# Nanobody substitutions against precorrin-8X/cobalt-precorrin-8 methylmutase

The nanobody covered a mixed surface of its target, precorrin-8X/cobalt-precorrin-8 methylmutase: a loop bearing histidine, leucine and proline, a short strand, and a helix presenting a phenylalanine among charged side chains. All structures and binding outcomes described here were computed, and none came from an experiment.

Target sequence: MNREVHPIEEESYRILRSRVDLTHLPPVSRAVAERVIHASADLEYANDLVIDEDAAFRAAARLAGGAPVVTDVTMVASGITARECVCHVGDSLTARLARTAGITRSAAAVRTAFSEVGPGAVWVVGCAPTALEEIIARRVDPALVIGLPVGFVGAAESKEALRASGLPQISNVSEKGGSAVAAAALNALLYDPAGTA

Starting nanobody: QVQLQESGGGLVQPGGSLRLSCAASGFTFSSNIIYWVRQAPEKGLEWVSVISEEFDITYYADSVKGRFTVSRDNAKNTLYLQMNSLKPEDAAQYYCAKNMKLIVGGEHDVRGQGTQVTVSS

This is the structural model for those sequences.
């Protein structure tokens, strides 16, 4: 599926491609890397992302088939305008679950979301390492986990745990990440690479 | 043992055609996504095309779109790349690959030995 791009956005991608060579990447990994770099203006993501291409390729197909999207925070969901997302971190019942179970609100929101969506969802984490840790621990049977939380405390460690878990994933190595970056990665999967055979 | 064996390369004039084959063994071919990649001398690896397990999804690099067609025959455990309207820029060692991952320090995949495509007048 093709969509028209704003002339400024088109120029941004042209500049990006002149500064970094991504032609070695397979199609979905390239789409993800380009959108993440575009959203962040940070070329270093080209060397920081870790992407399971088969998983990303299959996830794009499942998203086209209507697979649910779960986000850790509403800021990520706000960046994914083409799809209604499941996000429970702000719910009063989630806060109550967090207190009762002695876990973070973000981890509790994962439990609530999994009970709603079941297996086969795409999970998008842009802020909370503890949401990512809970996704790993709960074995939510995802189509894909996009693990791009940002921060000095726990973010890099949670992403390393994701990569070691065997779950289908997109992540990065460093402490970089964030809601805009996580939304960009999901948005890359919603737009197929241009053209078919 | 997982094996991928490319064949069908050769010398062709600009505008000509070649059909590459990738014979697979040692794994369940029909449940694996297989990619075509290429590498020209003194250049990095370039992804070329991919076809899904069920043949309903194909993607192509912009540089080859409209000229190359990927297909697979699960009964023969074989992946194909039909290359038409060949250009000097297409000259490269061509590989089929599986288990594609982007990791720190580069890409990781399982690929064969490759087959050489040369385009010259």
């Amino acid at each position: 599926m093709n969509r028209e791009v704003h002339p400024i956005e088109e120029e941004s991608y042209r500049i990006l491609r002149s500064r970094v060579d991504l032609t070695h990447l397979p199609p979905v990994s390239r789409a993800v890397a380009e959108r993440v770099i575009h959203a962040s203006a940070d070329l270093e993501y080209a060397n920081d992302l870790v992407i399971d291409e088969d998983a990303a390729f299959r996830a794009a197909a499942r998203l086209a088939g209507g697979a649910p999207v779960v986000t850790d925070v509403t800021m990520v969901a706000s960046g994914i305008t083409a799809r209604e997302c499941v996000c429970h971190v702000g719910d009063s019942l989630t806060a109550r679950l967090a207190r009762t179970a002695g876990i973070t609100r973000s981890a509790a929101a994962v439990r609530t979301a999994f009970s709603e969506v079941g297996p086969g969802a795409v999970w998008v984490v842009g802020c909370a390492p503890t949401a990512l840790e809970e996704i790993i621990a709960r074995r939510v049977d995802p189509a894909l986990v996009i693990g791009l939380p940002v921060g000095f405390v726990g973010a890099a460690e949670s992403k390393e745990a994701l990569r070691a878990s065997g779950l289908p994933q997109i992540s990065n190595v460093s402490e970089k990440g964030g809601s805009a970056v996580a939304a960009a990665a999901l948005n890359a999967l919603l737009y197929d690479p241009a053209g078919t055979a | 043992q997982v094996q991928l064996q490319e064949s069908g390369g050769g010398l062709v004039q600009p505008g000509g055609s070649l059909r590459l084959s990738c014979a697979a063994s040692g794994f369940t071919f029909s449940s694996n996504i297989i990619y075509w990649v290429r590498q020209a001398p003194e250049k990095g690896l370039e992804w070329v095309s991919v076809i899904s397990e069920e043949f309903d999804i194909t993607y192509y690099a912009d540089s080859v779109k409209g000229r190359f067609t990927v297909s697979r025959d699960n009964a023969k455990n074989t992946l194909y790349l039909q290359m038409n309207s060949l250009k000097p820029e297409d000259a490269a060692q061509y590989y089929c690959a599986k288990n594609m991952k982007l990791i720190v320090g580069g890409e990781h995949d399982v690929r064969g030995q490759g087959t050489q495509v040369t385009v010259s007048s």

Residues are numbered sequentially along each chain, not by an antibody scheme. Each step modified the baseline, the best design up to that point, and was compared with it.

1. Tyr59Ala, in the binder's CDR2, was predicted to be neutral, and the baseline stood. The tyrosine had rested against target Pro27, Phe57 and Pro193, whereas alanine touched only target Ala194. The ring thus appeared dispensable, a reminder that a visible contact need not contribute much.

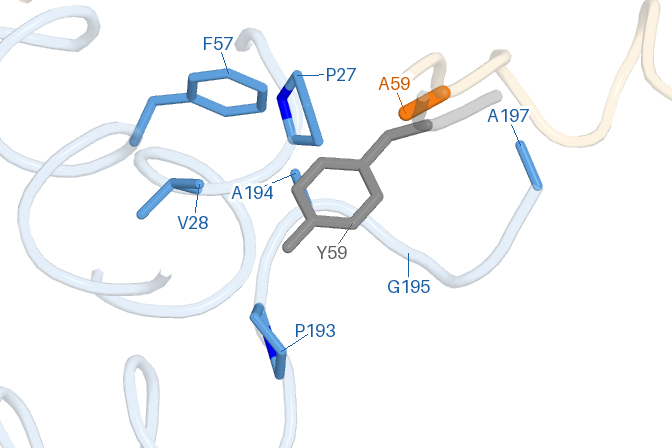
Tyr59Ala, with the old side chain in gray, the new one in orange, and target residues including Pro27, Phe57, Pro193 and Ala194 in blue. Here and below, any dashes link polar atoms that lie close in one sampled model; some don't hold up in repeat predictions, and the text doesn't count them.

2. The calculation strongly disfavored Ser52Phe in CDR2, and it was dropped. The small serine had sat against target Phe57, but with phenylalanine the binder could no longer be placed reliably. There was probably too little room for a second ring, although no dependable structure showed a clash.

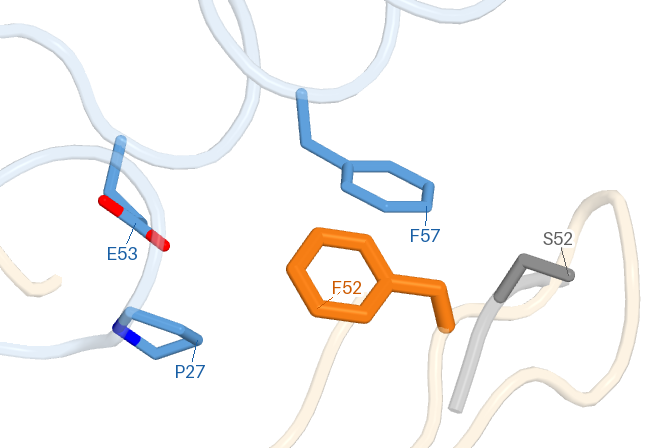
Ser52Phe, shown with target Pro27, Glu53 and Phe57.

3. Glu107Leu, in CDR3, was predicted to strengthen binding greatly and entered the baseline. Glutamate had formed a hydrogen bond with target His24; leucine instead lay against both His24 and Pro26. Binder Tyr59 also reached target Ala194. The rings of histidine and proline plausibly suited a nonpolar partner, which can cover them without the cost of stripping water from a charge.

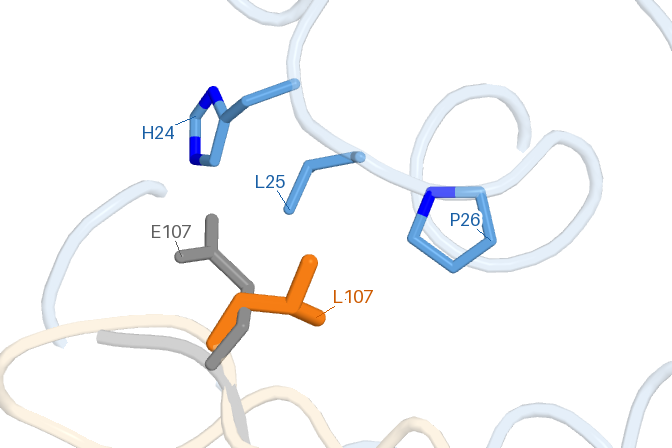
Glu107Leu beside target His24, Leu25 and Pro26.

4. Asn32Trp, in CDR1, left predicted binding about the same and was not kept. Asparagine had only grazed target Arg58, and the much larger tryptophan merely brushed Asp54 and Arg58. Some contacts rearranged elsewhere, but the added bulk found little surface to cover.

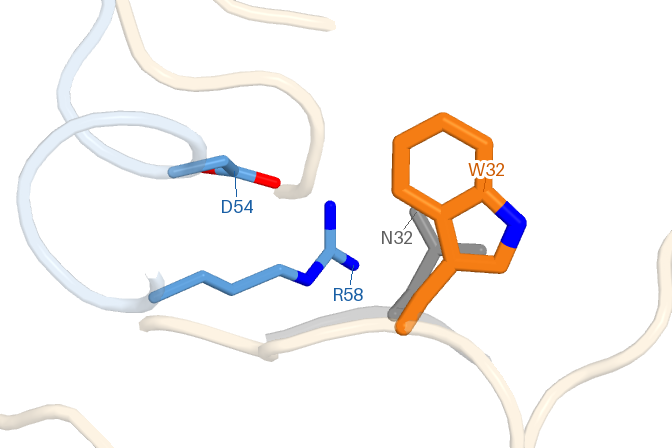
Asn32Trp, shown with target Asp54 and Arg58.

5. The CDR1 substitution Ile34Met was predicted to be beneficial and was carried forward. Neither side chain had a lasting contact with the target. Binder Glu46 gained contact with target His24, binder Trp47 moved its backbone hydrogen bond from target Thr23 to His24, and binder Tyr35 traded packing against target Pro26 for Asp54. The same shifts had brought no benefit in step 4, so the contacts did not explain this result.

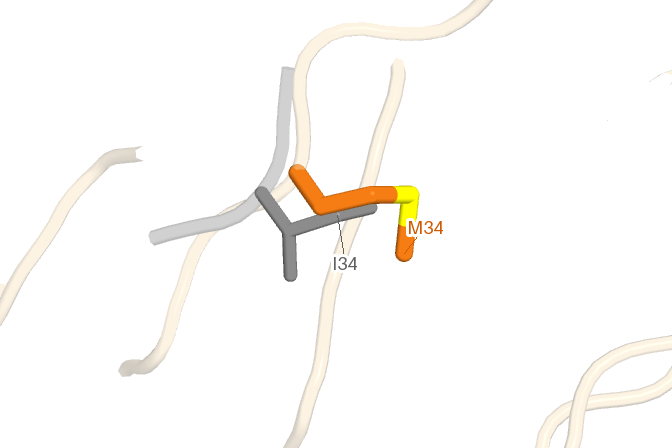
Ile34Met, with no target residue near enough to draw.

6. Together, Val50Glu and Thr58Ser in CDR2 were predicted to weaken binding, and both were discarded. Valine had touched target Pro27 and Phe57. Glutamate kept only the proline contact and brought its negative charge close to target Glu53, while binder Ile57 also lost hold of target Phe57. Binder position 58 had no steady contact either way. Charge repulsion and lost nonpolar packing were the likelier causes, though neither substitution was tested alone.

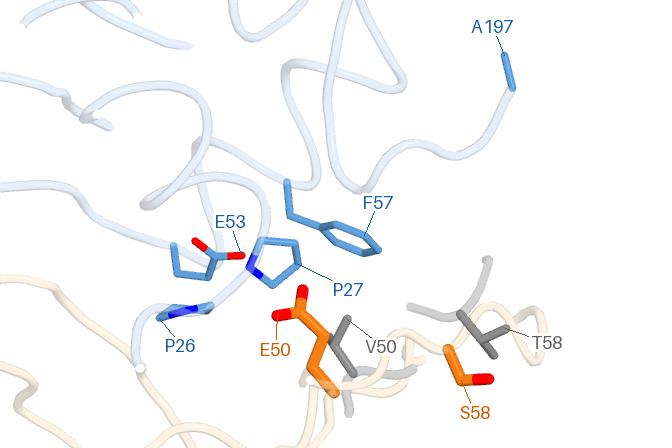
Val50Glu and Thr58Ser, with target residues including Pro27, Glu53 and Phe57.

7. Thr58Asn in CDR2 with Met100Asp in CDR3 was predicted to be highly deleterious, so the baseline remained. Methionine had packed against target Pro26 and Glu53, with its backbone hydrogen-bonded to target Glu53 and Asp54. Aspartate held none of these contacts, and the binder shifted on the target. Since binder position 58 again made no stable contact, suspicion fell on placing a short acidic side chain beside an acidic patch.

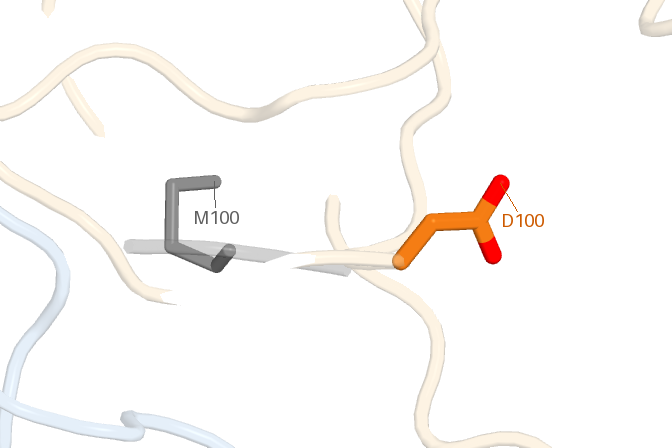
Met100Asp, with the old binder overlaid on the new pose and no target residue within drawing range.

8. Tyr59Phe in CDR2 and Leu102Lys in CDR3 were jointly predicted to be harmless, but were not adopted. Phenylalanine retained the tyrosine's contacts and added target Pro193. Lysine, like leucine, lay against target Leu25 and Ile51 and paired with the Ile51 backbone; it also formed hydrogen bonds to the backbone of target Ala46, Asn47 and Leu49. Its hydrocarbon stem apparently stood in for leucine, while the new bonds may only have repaid the cost of partly burying a charge.

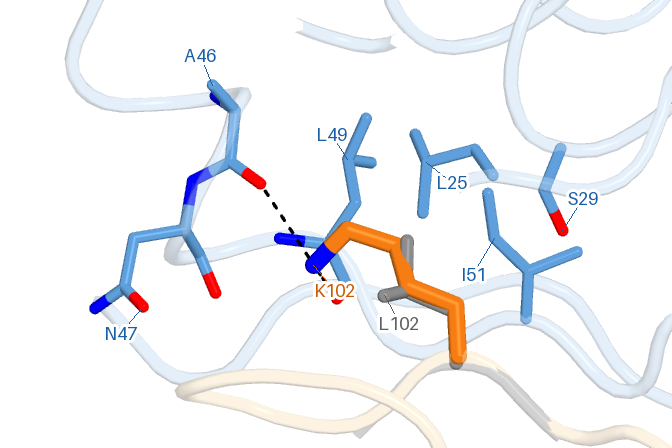
Leu102Lys among target Leu25, Ser29, Ala46, Asn47, Leu49 and Ile51.

9. Phe55Gly in CDR2 combined with Gly106Pro in CDR3 was disfavored by the calculation and set aside. Neither position engaged the target steadily, before or after. Binder Val104 gained contacts with target Asn47, Asp48 and Leu49, but the backbone of binder Met100 lost its hydrogen bond to target Asp54. Glycine loosens a backbone and proline restricts it, so altered loop shape was a possible cause.

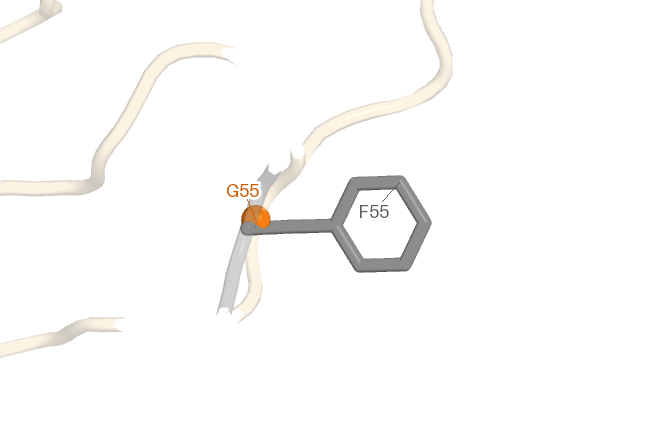
Phe55Gly, with no target residue close enough to appear.

10. Phe55Gly alone was predicted to be neutral, leaving the baseline unchanged. Neither residue held a contact with the target. By inference, the loss in step 9 came from Gly106Pro, either by itself or through the combination.

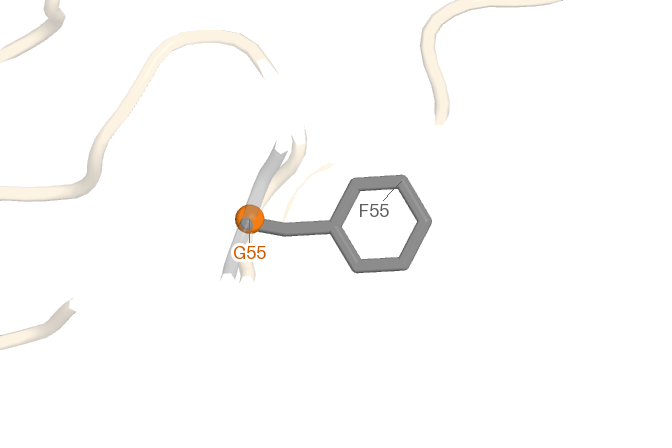
Phe55Gly as a single substitution, with no target residue in drawing range.

11. Tyr35Arg in CDR1 plus Tyr59Ile in CDR2 was predicted to be very harmful and was rejected. Binder Tyr35 had packed against target Glu53 and Asp54 and hydrogen-bonded to the latter; arginine offered only a salt bridge to Asp54. Isoleucine kept target Pro27 and Phe57 but lost Ala194 and Thr196, and framework contacts with target His24 also disappeared. Because position 59 had tolerated even alanine on an earlier baseline, Tyr35Arg was the likelier cause. A complementary charge seemed a poor replacement for a fitted ring.

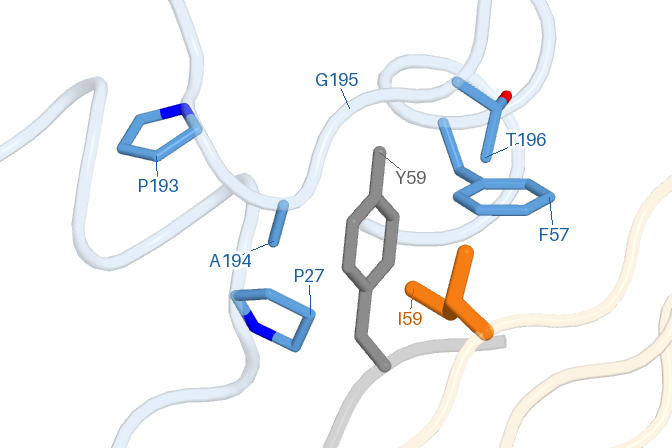
Tyr59Ile, with target residues including Pro27, Phe57, Ala194 and Thr196.

12. The calculation was indifferent to Glu53Lys in the binder's CDR2, and it was not retained. The glutamate's salt bridge to target Arg58 vanished, and lysine found no steady partner. However, binder Glu54 took over the bridge, and binder Phe55 settled against target Phe57 and Arg58. These neighbors may have compensated for the charge reversal.

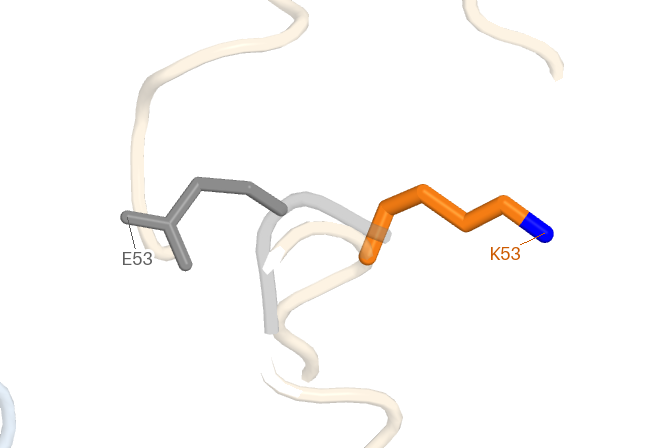
Binder Glu53Lys, with the old binder superimposed on the new pose and no target residue near enough to show.

13. A variant carrying Gly106Lys and Asp109Pro, both in CDR3, was predicted to bind more tightly and became the baseline. Neither position contacted the target steadily in either form. Binder Ile103 now met target Val50, and binder Val104 met target Asn47 and Asp48, while binder Ser52, Met100 and Lys101 each gave up some packing. The pair may have reshaped CDR3 to lie better along the target strand, but their contributions could not be separated.

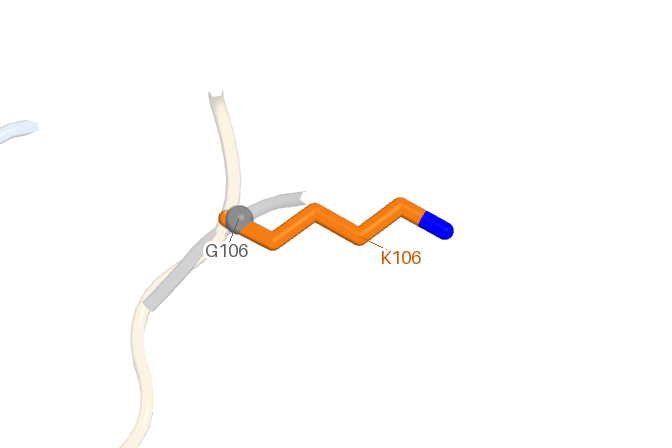
Gly106Lys, with no target residue close enough to draw.

14. Leu102Trp in CDR3 was predicted to be neutral and was not taken up. Tryptophan preserved leucine's contacts with target Leu25, Ser29 and Ile51, including the backbone hydrogen bond, and also reached Leu22, Ala33, Ala46 and Leu49. The site evidently had room, but the extra packing may have been offset by losses nearby, including the hydrogen bond from binder Gly105 to target His24.

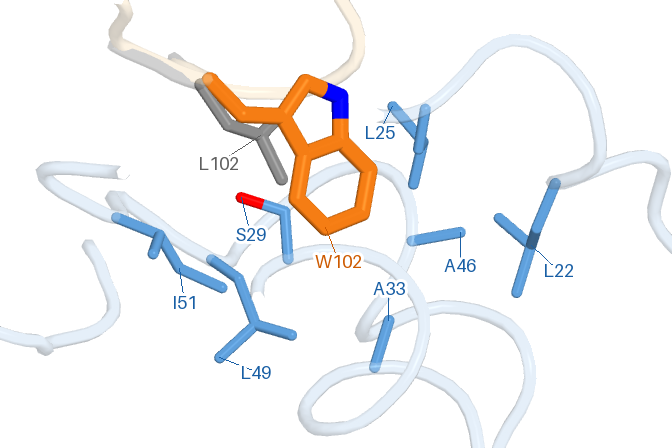
Leu102Trp among target Leu22, Leu25, Ser29, Ala33, Ala46, Leu49 and Ile51.

15. Val104Asn, also in CDR3, was neither favored nor disfavored by the calculation, so valine stayed. Valine had rested on target Asn47 and Asp48 and paired with the Leu49 backbone. Asparagine only skimmed Asn47 and Leu49, and binder Ile103 parted from target Val50. These contacts therefore seemed to matter little, which cast doubt on them as the explanation for step 13.

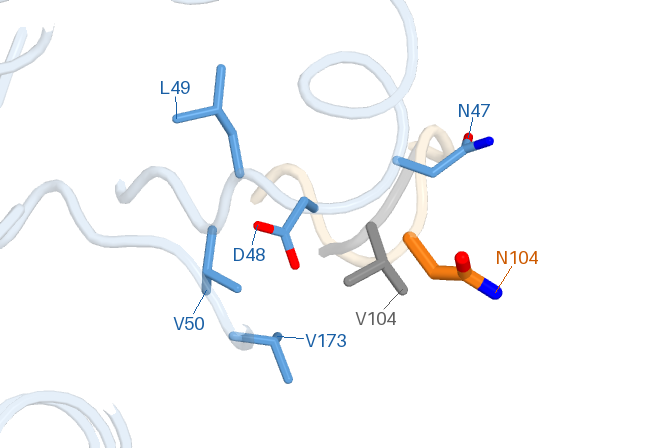
Val104Asn, shown with target Asn47, Asp48, Leu49, Val50 and Val173.

16. Glu53Lys and Ile57Thr, made together in the binder's CDR2, were predicted to be harmless but did not displace the baseline. The salt bridge to target Arg58 and the isoleucine's contact with target Phe57 were both lost, and neither new residue found a lasting partner. Both interactions appeared expendable.

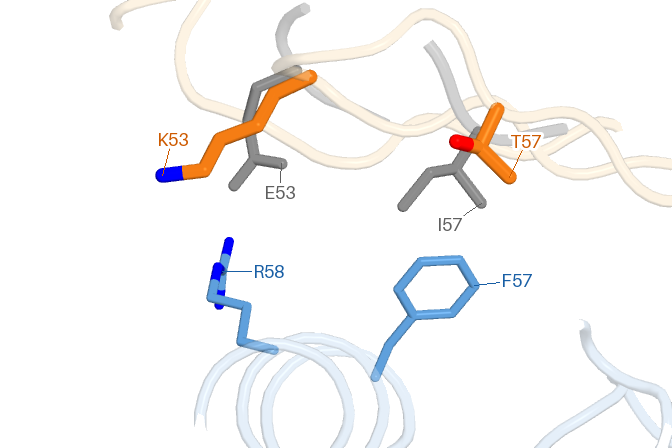
Binder Glu53Lys and Ile57Thr, shown with target Phe57 and Arg58.

The best design overall came from step 13. It carried Ile34Met, Gly106Lys, Glu107Leu and Asp109Pro, had a confidently modelled interface, and was predicted to bind far more tightly than the starting nanobody.

Final nanobody: QVQLQESGGGLVQPGGSLRLSCAASGFTFSSNIMYWVRQAPEKGLEWVSVISEEFDITYYADSVKGRFTVSRDNAKNTLYLQMNSLKPEDAAQYYCAKNMKLIVGKLHPVRGQGTQVTVSS

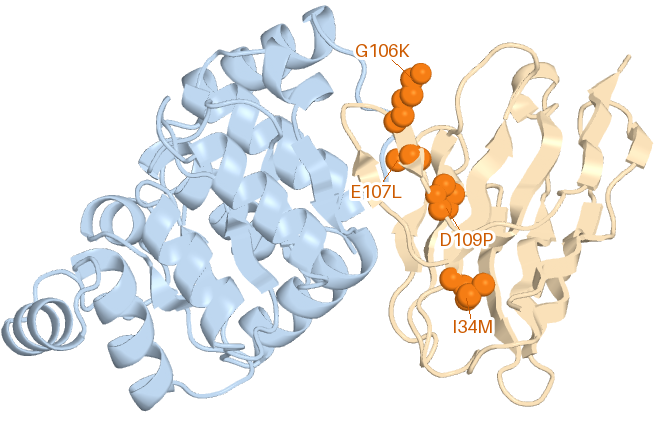
The whole final complex, with the target in pale blue, the binder in pale orange, and side chains that differ from the start as orange spheres.

Against this target, the predictions most clearly favored nonpolar leucine over glutamate at binder position 107, beside target Pro26. They also favored small serine over phenylalanine at binder position 52. Paired substitutions suggested keeping binder Tyr35 against target Glu53 and Asp54, a compact hydrophobic residue at position 50 against target Pro27 and Phe57, and methionine at position 100, whose backbone bonded to the target's acidic patch. Without steady contacts of their own, binder Met34 and the Lys106 and Pro109 pair were also predicted to help.

Binder position 102 accepted varied side chains that preserved packing against target Leu25 and Ile51 and the backbone bond to Ile51. Binder positions 32, 53, 55, 57, 59 and 104 also tolerated change. The predictions argued against bulk at binder position 52 and, less certainly, against acidic residues at 50 or 100, arginine at 35 and proline at 106.